# Designing a minibinder against a polar amino acid transport ATP-binding protein

The target is a bacterial polar amino acid transport system ATP-binding protein.

Target sequence: MTVIDNVMITPTKIKRWPRAEVEQNAINILTRVGLAHRLHAYPDQLSGGQQQRVAIARALALKPKVLFLDEVTAALDPELVNEVLDTIRELASDGITMFIVSHEMSFVREVSSKVVFMAGGHVVETGTPQQVFDAPQEARTREFVGKILRH

Starting minibinder: MSKFSKYFVIFASKNLKDDEGLDELRERIRSFSPEDKKDFKKVIEALPDVFPPNVYKELLELADQ

This is the structural model for those sequences.
């Protein structure tokens, strides 16, 4: 399946939404994630960063109010990470609520409005990125943030 | 170990007002391992003001399944 077929399959086959509307929405979404030039490519012709943006576009095709992003940069070479992060920043400006599971701390700091820090299966601390990263109240959080901020 | 041994981030441009547009989140929670559901429940409990009360209750119930 081509890139645009991958974005369209669930809205057309599962939700049975009108194909013409689904196609236009898929084109709009793929343009928003910077893939307007790759609509008819096959997934094996894409970089890892482009494949990840197709996965994001596929989730957006269902018009969600909440997007769950699970380690979306974990398998990417460092050169490609910023492509995906820029896409997510743009989506956030459009008002989509996102749950992001990540250990990419600089990214979490930049894009989050609220942070829940977990360790050992427990919530350690919750707050804004400023509260958690700049003024951590819990010893475990201070230890973790100290490792991030070391140079 | 659960995927939630790391920390979470949310973006909210506004509080969610209804249960529309949540199907992808519901399906994702249903797909979690028992360990992931246990930890995700703790995350939801730490975020009581993000969701309308009926959505909050539903997400906790899904995490208990």
């Amino acid at each position: 399946m081509t890139v645009i077929d991958n974005v369209m399959i669930t809205p057309t086959k599962i939700k049975r939404w009108p194909r013409a509307e689904v196609e236009q929405n898929a084109i709009n979404i793929l343009t928003r994630v910077g893939l307007a030039h790759r609509l008819h490519a096959y997934p094996d012709q894409l970089s890892g960063g482009q494949q990840q943006r197709v996965a994001i576009a596929r989730a957006l095709a269902l018009k969600p109010k909440v997007l769950f992003l699970d380690e979306v940069t974990a398998a990417l070479d460092p050169e490609l990470v910023n492509e995906v992060l820029d896409t997510i920043r743009e989506l956030a400006s459009d008002g989509i609520t996102m749950f992001i599971v990540s250990h990419e701390m600089s990214f979490v700091r930049e894009v989050s409005s609220k942070v829940v820090f977990m360790a050992g299966g427990h919530v350690v601390e919750t707050g804004t990125p400023q509260q958690v990263f700049d003024a951590p109240q819990e010893a475990r959080t201070r230890e973790f943030v100290g490792k991030i901020l070391r140079h | 170990m659960s995927k939630f041994s790391k920390y979470f981030v949310i973006f909210a441009s506004k509080n969610l007002k209804d249960d529309e547009g949540l199907d992808e989140l519901r399906e994702r929670i249903r797909s979690f391992s028992p360990e992931d559901k246990k930890d995700f429940k703790k995350v939801i409990e730490a975020l009581p003001d993000v969701f309308p009360p009926n959505v909050y209750k539903e997400l906790l119930e899904l995490a208990d399944q």

All structures here, and all verdicts on whether an edit helps or hurts binding, come from computation and have not been checked by experiment.

## The binder's strand and the loop beyond it

The first design makes two edits in the binder's strand, Phe8Met and Phe11Tyr, and is predicted to be tolerated. Phe8 rests against target Val101, while Phe11 packs on target Ala92, Met98 and Val111 and forms a backbone hydrogen bond with Met98. Both replacements only graze the target, so the contacts do not explain the unchanged outcome. The starting design remains the template, the best so far, on which new edits are made.

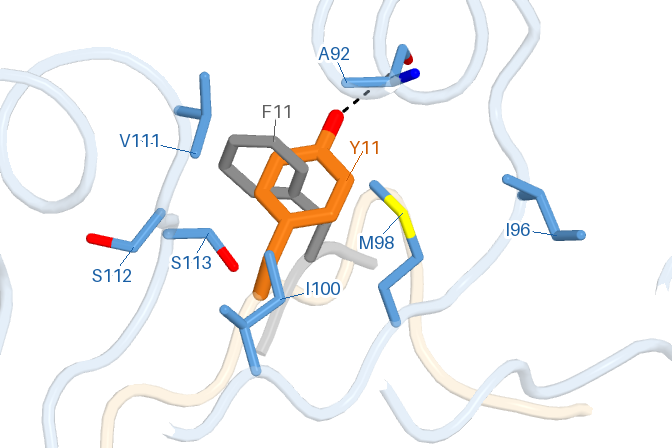
Phe11Tyr near target Ala92, Met98 and Val111, with the old side chain gray, the new one orange and target residues blue. Throughout, dashed lines are the polar contacts of just the one model drawn; some don't hold up in repeat predictions, and the text doesn't count them.

Glu20Asp, in the following loop, is predicted to be tolerated. Glu20 only brushes target Lys65, and the shorter aspartate makes no lasting contact, so there is probably little to lose. The template is unchanged.

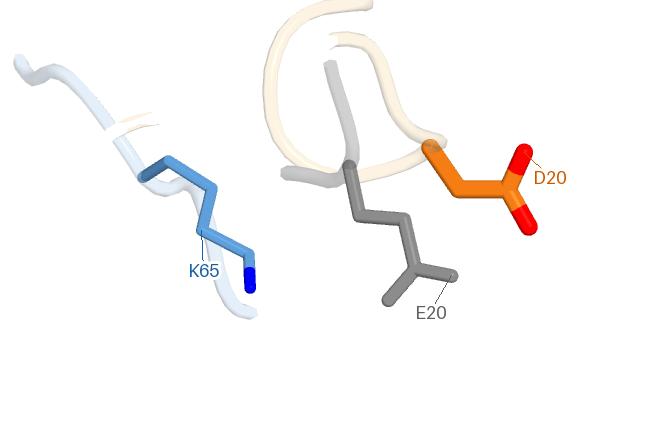
Glu20Asp beside target Lys65.

Together, Tyr7Gly and Phe51Glu are predicted to be damaging. In the template, Tyr7 lies against target Phe117 and Phe144, and Phe51 against target Phe99. The variant cannot be placed reliably on the target. Glycine removes one ring and glutamate replaces the other with a charge, so either edit could be responsible.

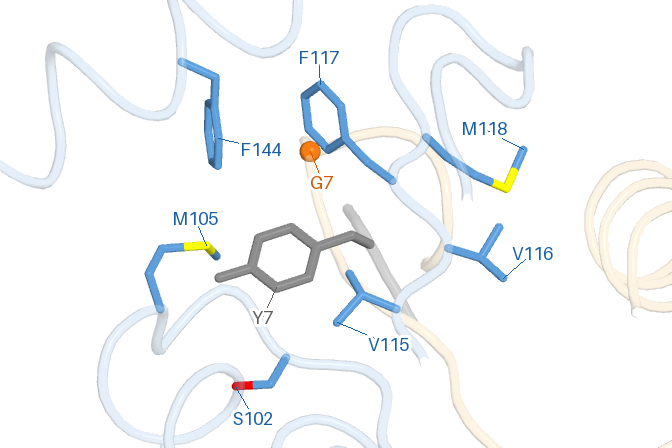
Tyr7Gly, laid onto the earlier design's pose, near target Phe117 and Phe144.

Pairing Tyr7His with Ser13Gly is predicted to be advantageous. His7 leaves the phenylalanines that Tyr7 touched, hydrogen bonds to target Glu71, packs on target Val101, Ser102 and His103, and pairs its backbone with target Met118. Position 13 exchanges a hydrogen bond to target Gly95 for a backbone bond to target Ser113.

Binder Phe8 now occupies the hydrophobic pocket formed by target Val108, Val115, Phe117, Phe133 and Phe144. This suggests that the strand has shifted register, sliding to meet new partners, although neither edit can take the credit alone. This design becomes the template.

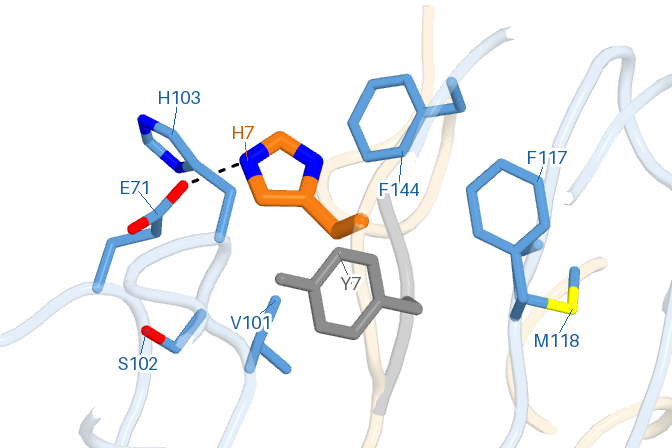
Tyr7His among target Glu71, Val101, His103, Phe117 and Phe144.

## The ends of the strand and the helices

Restoring serine with Gly13Ser, alongside Asp39Glu, is predicted to be damaging. Ser13 lacks the glycine's backbone bond to target Ser113, and position 39, in the second helix, moves from target Met118 to Gly121. Binder Phe8 also loses target Val108. Glycine's flexibility may help seat the strand, but the helix edit could contribute too.

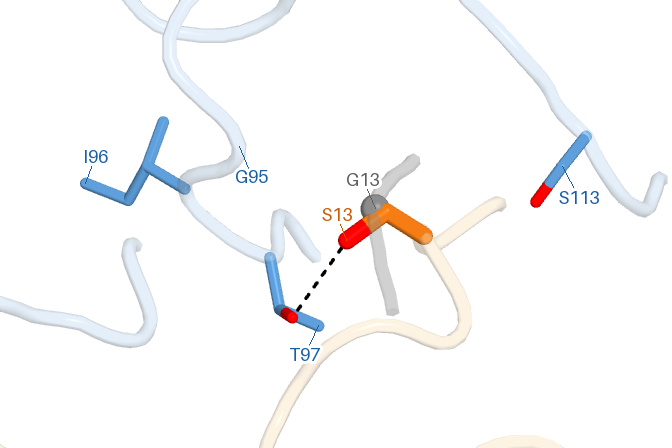
Gly13Ser near target Gly95, Thr97 and Ser113.

The predicted effect of Phe4Leu with Glu24Asp is damaging. Phe4 packs on target Phe68, Val101 and Met118, whereas leucine finds no stable partner, and binder Lys6 and His7 lose their backbone bonds to Met118. Position 24, in the first helix, is marginal with either acid, making loss of the broad aromatic ring the likelier cause.

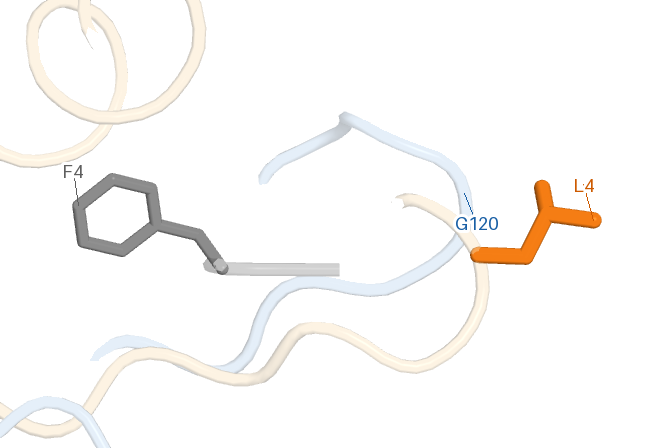
Phe4Leu near target Gly120, with the old binder laid onto the new pose.

Gly13Asp with Glu24Ala is predicted to be severely damaging. Asp13 keeps the backbone bond to target Ser113, and Ala24 gives up only glancing contacts. Farther away, binder Phe4 loses target Phe68, and the hydrogen bonds from binder Lys6 to target Met118 and binder Asn15 to target Lys114 disappear. A charged side chain may sit poorly at the strand's end, but the contacts do not account for so large a drop.

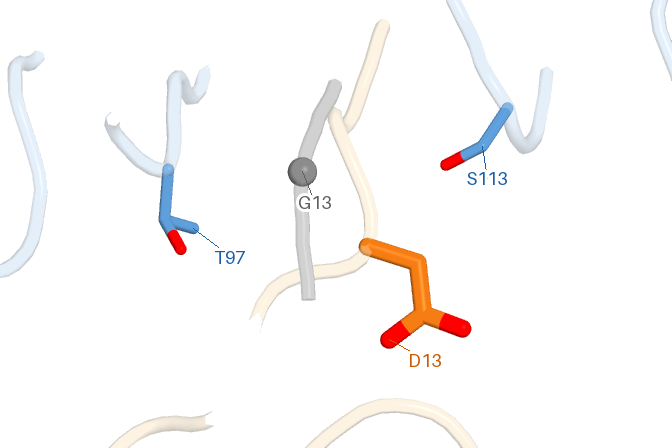
Gly13Asp beside target Thr97 and Ser113.

## The hydrophobic pockets and target Phe68

Phe8Met combined with Ile10Val is predicted to be tolerated. Met8 keeps the backbone bond to target Ser102 and most of the pocket, trading target Val108 for Met105. Val10 still pairs with the backbone of target Ile100 but no longer packs on that residue or target Val115. Both remain hydrophobic, which probably suffices. The template stays as it is.

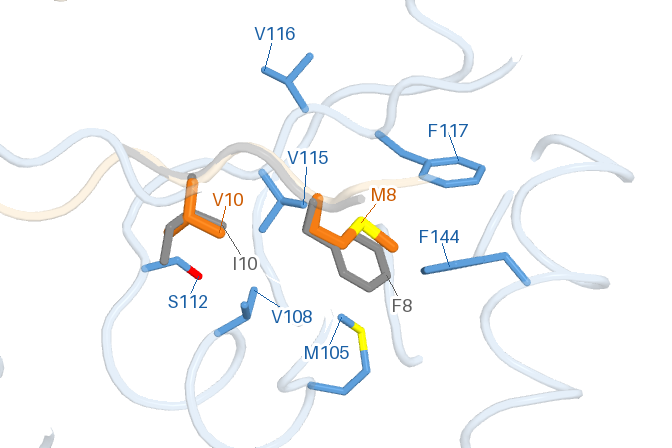
Phe8Met and Ile10Val among target Met105, Val108, Val115, Phe117 and Phe144.

In the first helix, Arg28Lys is predicted to be tolerated. Arginine packs on target Phe68 and hydrogen bonds to its backbone. Lysine keeps only the packing, suggesting that the bond adds little. The edit is not carried forward.

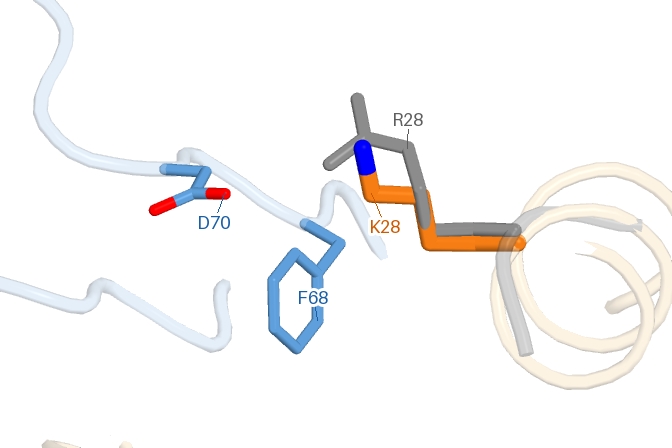
Arg28Lys beside target Phe68 and Asp70.

For Ala12Val, the prediction is advantageous. Both residues make a backbone bond to target Met98, but valine also packs against Met98 and target Val111. Its branched side chain suits a strand and appears to fill hydrophobic space that alanine leaves open. Salt bridges also appear from binder Glu20 to target Lys65 and binder Arg28 to target Asp70. This single edit joins the template.

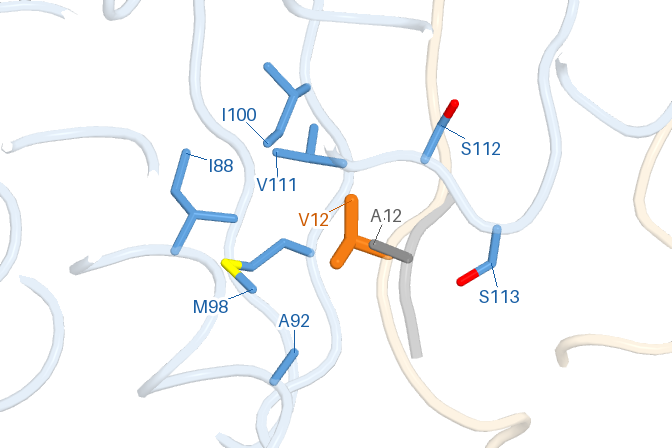
Ala12Val facing target Ile88, Met98, Ile100 and Val111.

A design carrying His7Tyr and Val12Pro is predicted to be damaging. Proline has no amide hydrogen to donate, and position 12 loses both its backbone bond and its packing on target Met98. Tyr7 enters the pocket at target Val115, Phe117 and Phe144, while binder Phe8 returns to target Val101. The strand seems to slip toward its starting register, which either edit might encourage.

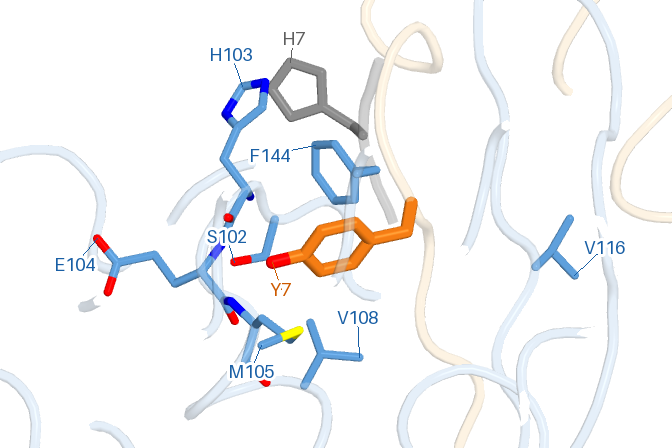
His7Tyr among target Ser102, His103, Met105, Val108 and Phe144.

Phe8Arg with Ile10Val is predicted to be damaging. Arg8 retains the backbone bond to target Ser102 but packs only on target Met105 and Phe144, and Val10 loses target Val115. Since Val10 is tolerated alongside Met8 on an earlier template, the likelier problem is a charged group in a hydrophobic pocket.

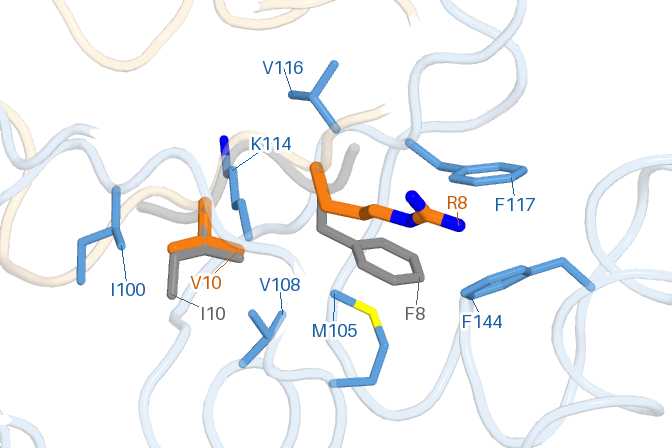
Phe8Arg and Ile10Val near target Ile100, Met105, Val108, Phe117 and Phe144.

On the Val12 template, Arg28Lys is predicted to be tolerated. Lysine stays against target Phe68 but drops the salt bridge to target Asp70, which therefore seems dispensable. The template keeps arginine.

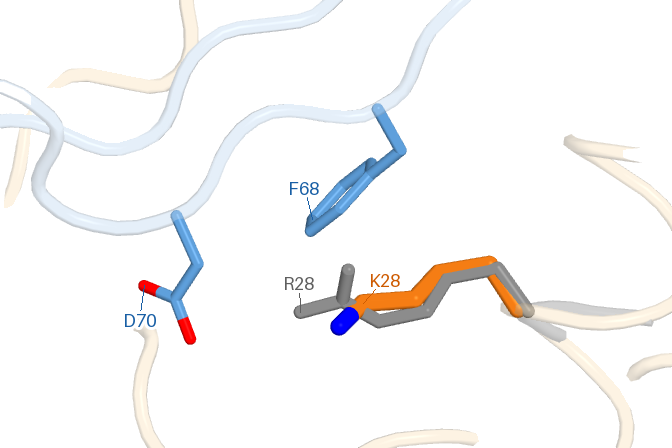
Arg28Lys next to target Phe68 and Asp70.

Combining His7Thr and Phe11Leu is predicted to be advantageous. Thr7 gives up target Glu71 and His103, keeps its packing on target Val101 and backbone bond to target Met118, and hydrogen bonds to the backbone of target Ser102. Leu11 preserves the packing on target Thr97, Phe99 and Lys114 and adds a hydrogen bond to target Ser113.

Binder Val12 now also reaches target Ile88 and Ile100. The smaller side chains may let the strand settle more closely, though their separate effects are unknown. Both edits enter the template.

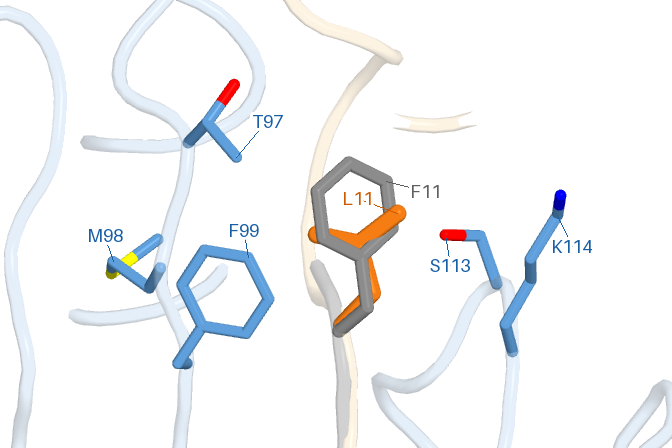
Phe11Leu beside target Thr97, Phe99, Ser113 and Lys114.

Val12Ser with Arg28Asn is predicted to be damaging. Ser12 keeps its backbone bond to target Met98 and adds a hydrogen bond to the backbone of target Val111, but loses target Ile88 and Ile100. Asn28 still lies against target Phe68. The likely lesson is that a new polar bond does not repay lost hydrophobic packing at position 12.

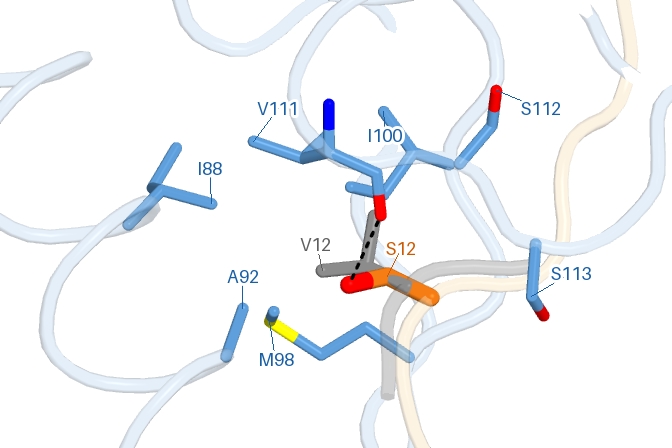
Val12Ser facing target Ile88, Met98, Ile100 and Val111.

## The first helix and the outer loops

With Thr7 and Leu11 in place, Arg28Lys is predicted to be tolerated. Either side chain simply packs on target Phe68. A salt bridge from binder Asp49 to target Lys114 appears as one from binder Asp18 to target Lys65 vanishes, and the template is retained.

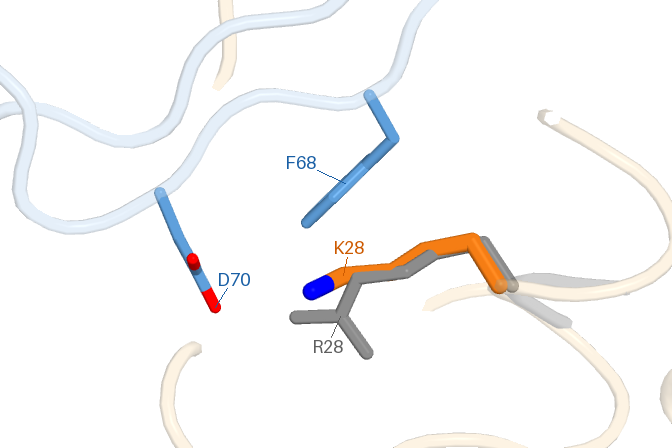
Arg28Lys against target Phe68, with Asp70 nearby.

Arg28Phe and Val50Ile together are predicted to be damaging. Phe28 packs on target Phe68 just as arginine does. In the loop after the second helix, position 50 switches from target Lys114 to Phe99, and binder Lys3 loses its salt bridge to target Asp70. The contacts do not single out either edit.

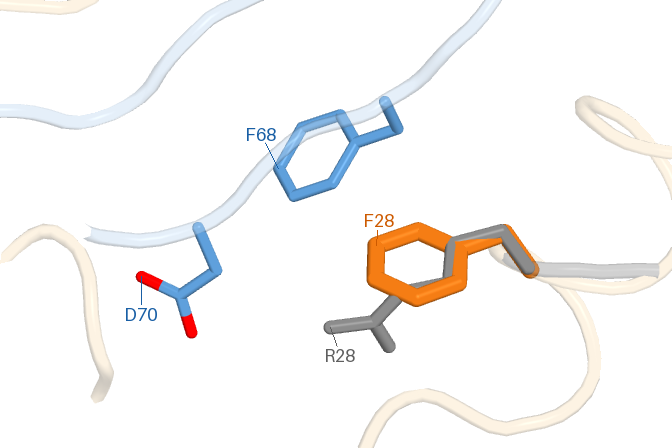
Arg28Phe beside target Phe68 and Asp70.

Taken alone, Arg28Ser is predicted to be tolerated. Serine scarcely reaches target Phe68, so even the packing at position 28 appears optional. This points further toward Ser12 as the cause of the earlier loss with Asn28. The template does not change.

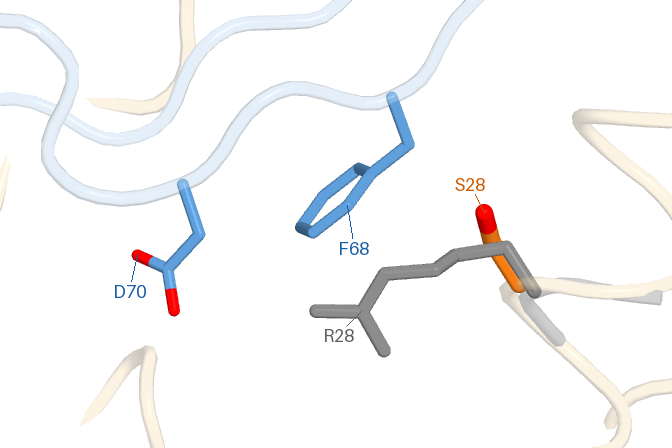
Arg28Ser near target Phe68 and Asp70.

Gly21Arg paired with Val50Ile is predicted to be damaging. Gly21 makes a backbone bond to target Lys65, whereas arginine only packs against it, bringing like charges together. Ile50 is left with a faint contact to target Lys114. Both designs containing Ile50 fare worse, but it is never tested alone, so either edit may be responsible.

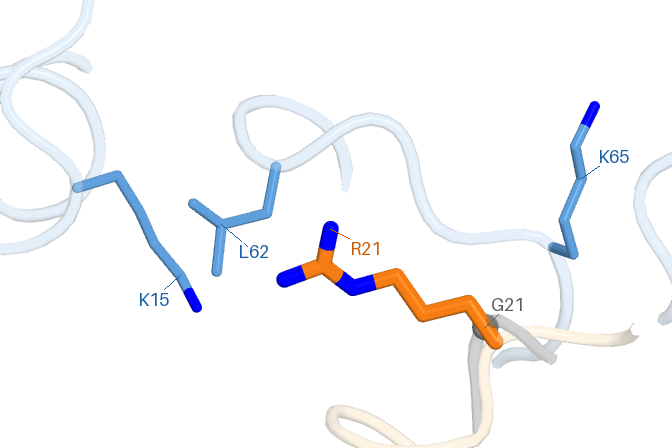
Gly21Arg near target Lys15, Leu62 and Lys65.

## The whole interface

The best design overall carries Tyr7Thr, Phe11Leu, Ala12Val and Ser13Gly relative to the start. It is predicted to bind far better than the starting minibinder, and its interface is modelled with confidence.

Final sequence: MSKFSKTFVILVGKNLKDDEGLDELRERIRSFSPEDKKDFKKVIEALPDVFPPNVYKELLELADQ

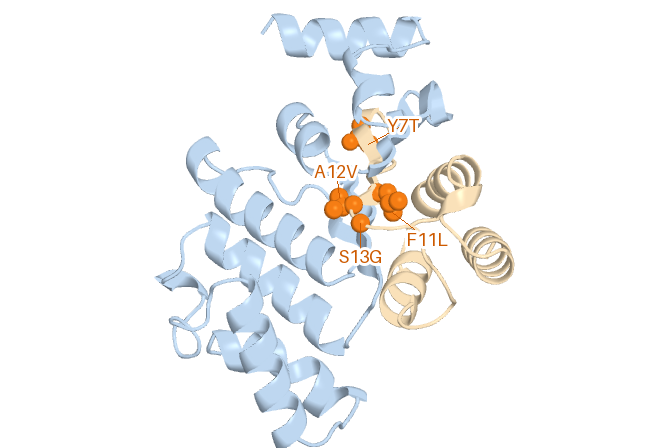
The final complex, with the target pale blue, the binder pale orange and side chains that differ from the start shown as orange spheres.

The predictions favor a binder strand that pairs with target backbone on both sides: Met98, Ile100 and Ser102 along one edge, and Ser113, Lys114, Val116 and Met118 along the other. Its even-numbered positions supply hydrophobic packing. Position 8 suits phenylalanine or methionine in the pocket at target Phe117, Phe133 and Phe144. Position 10 takes isoleucine or valine against target Val108, and position 12 favors valine among target Ile88, Met98, Ile100 and Val111.

Around this core, the favored combination is a small polar threonine at 7, leucine at 11 and glycine at 13. Phe4, against target Phe68, Val101 and Met118, appears worth keeping, as do Gly21, Val50 and Phe51, although all of these are tested only in paired edits. Position 28 accepts arginine, lysine or serine, and its salt bridge seems unnecessary.

With the same caution about paired edits, the predictions argue against charge at 8, proline or serine at 12, serine or aspartate at 13, and either glycine or a return to tyrosine at 7.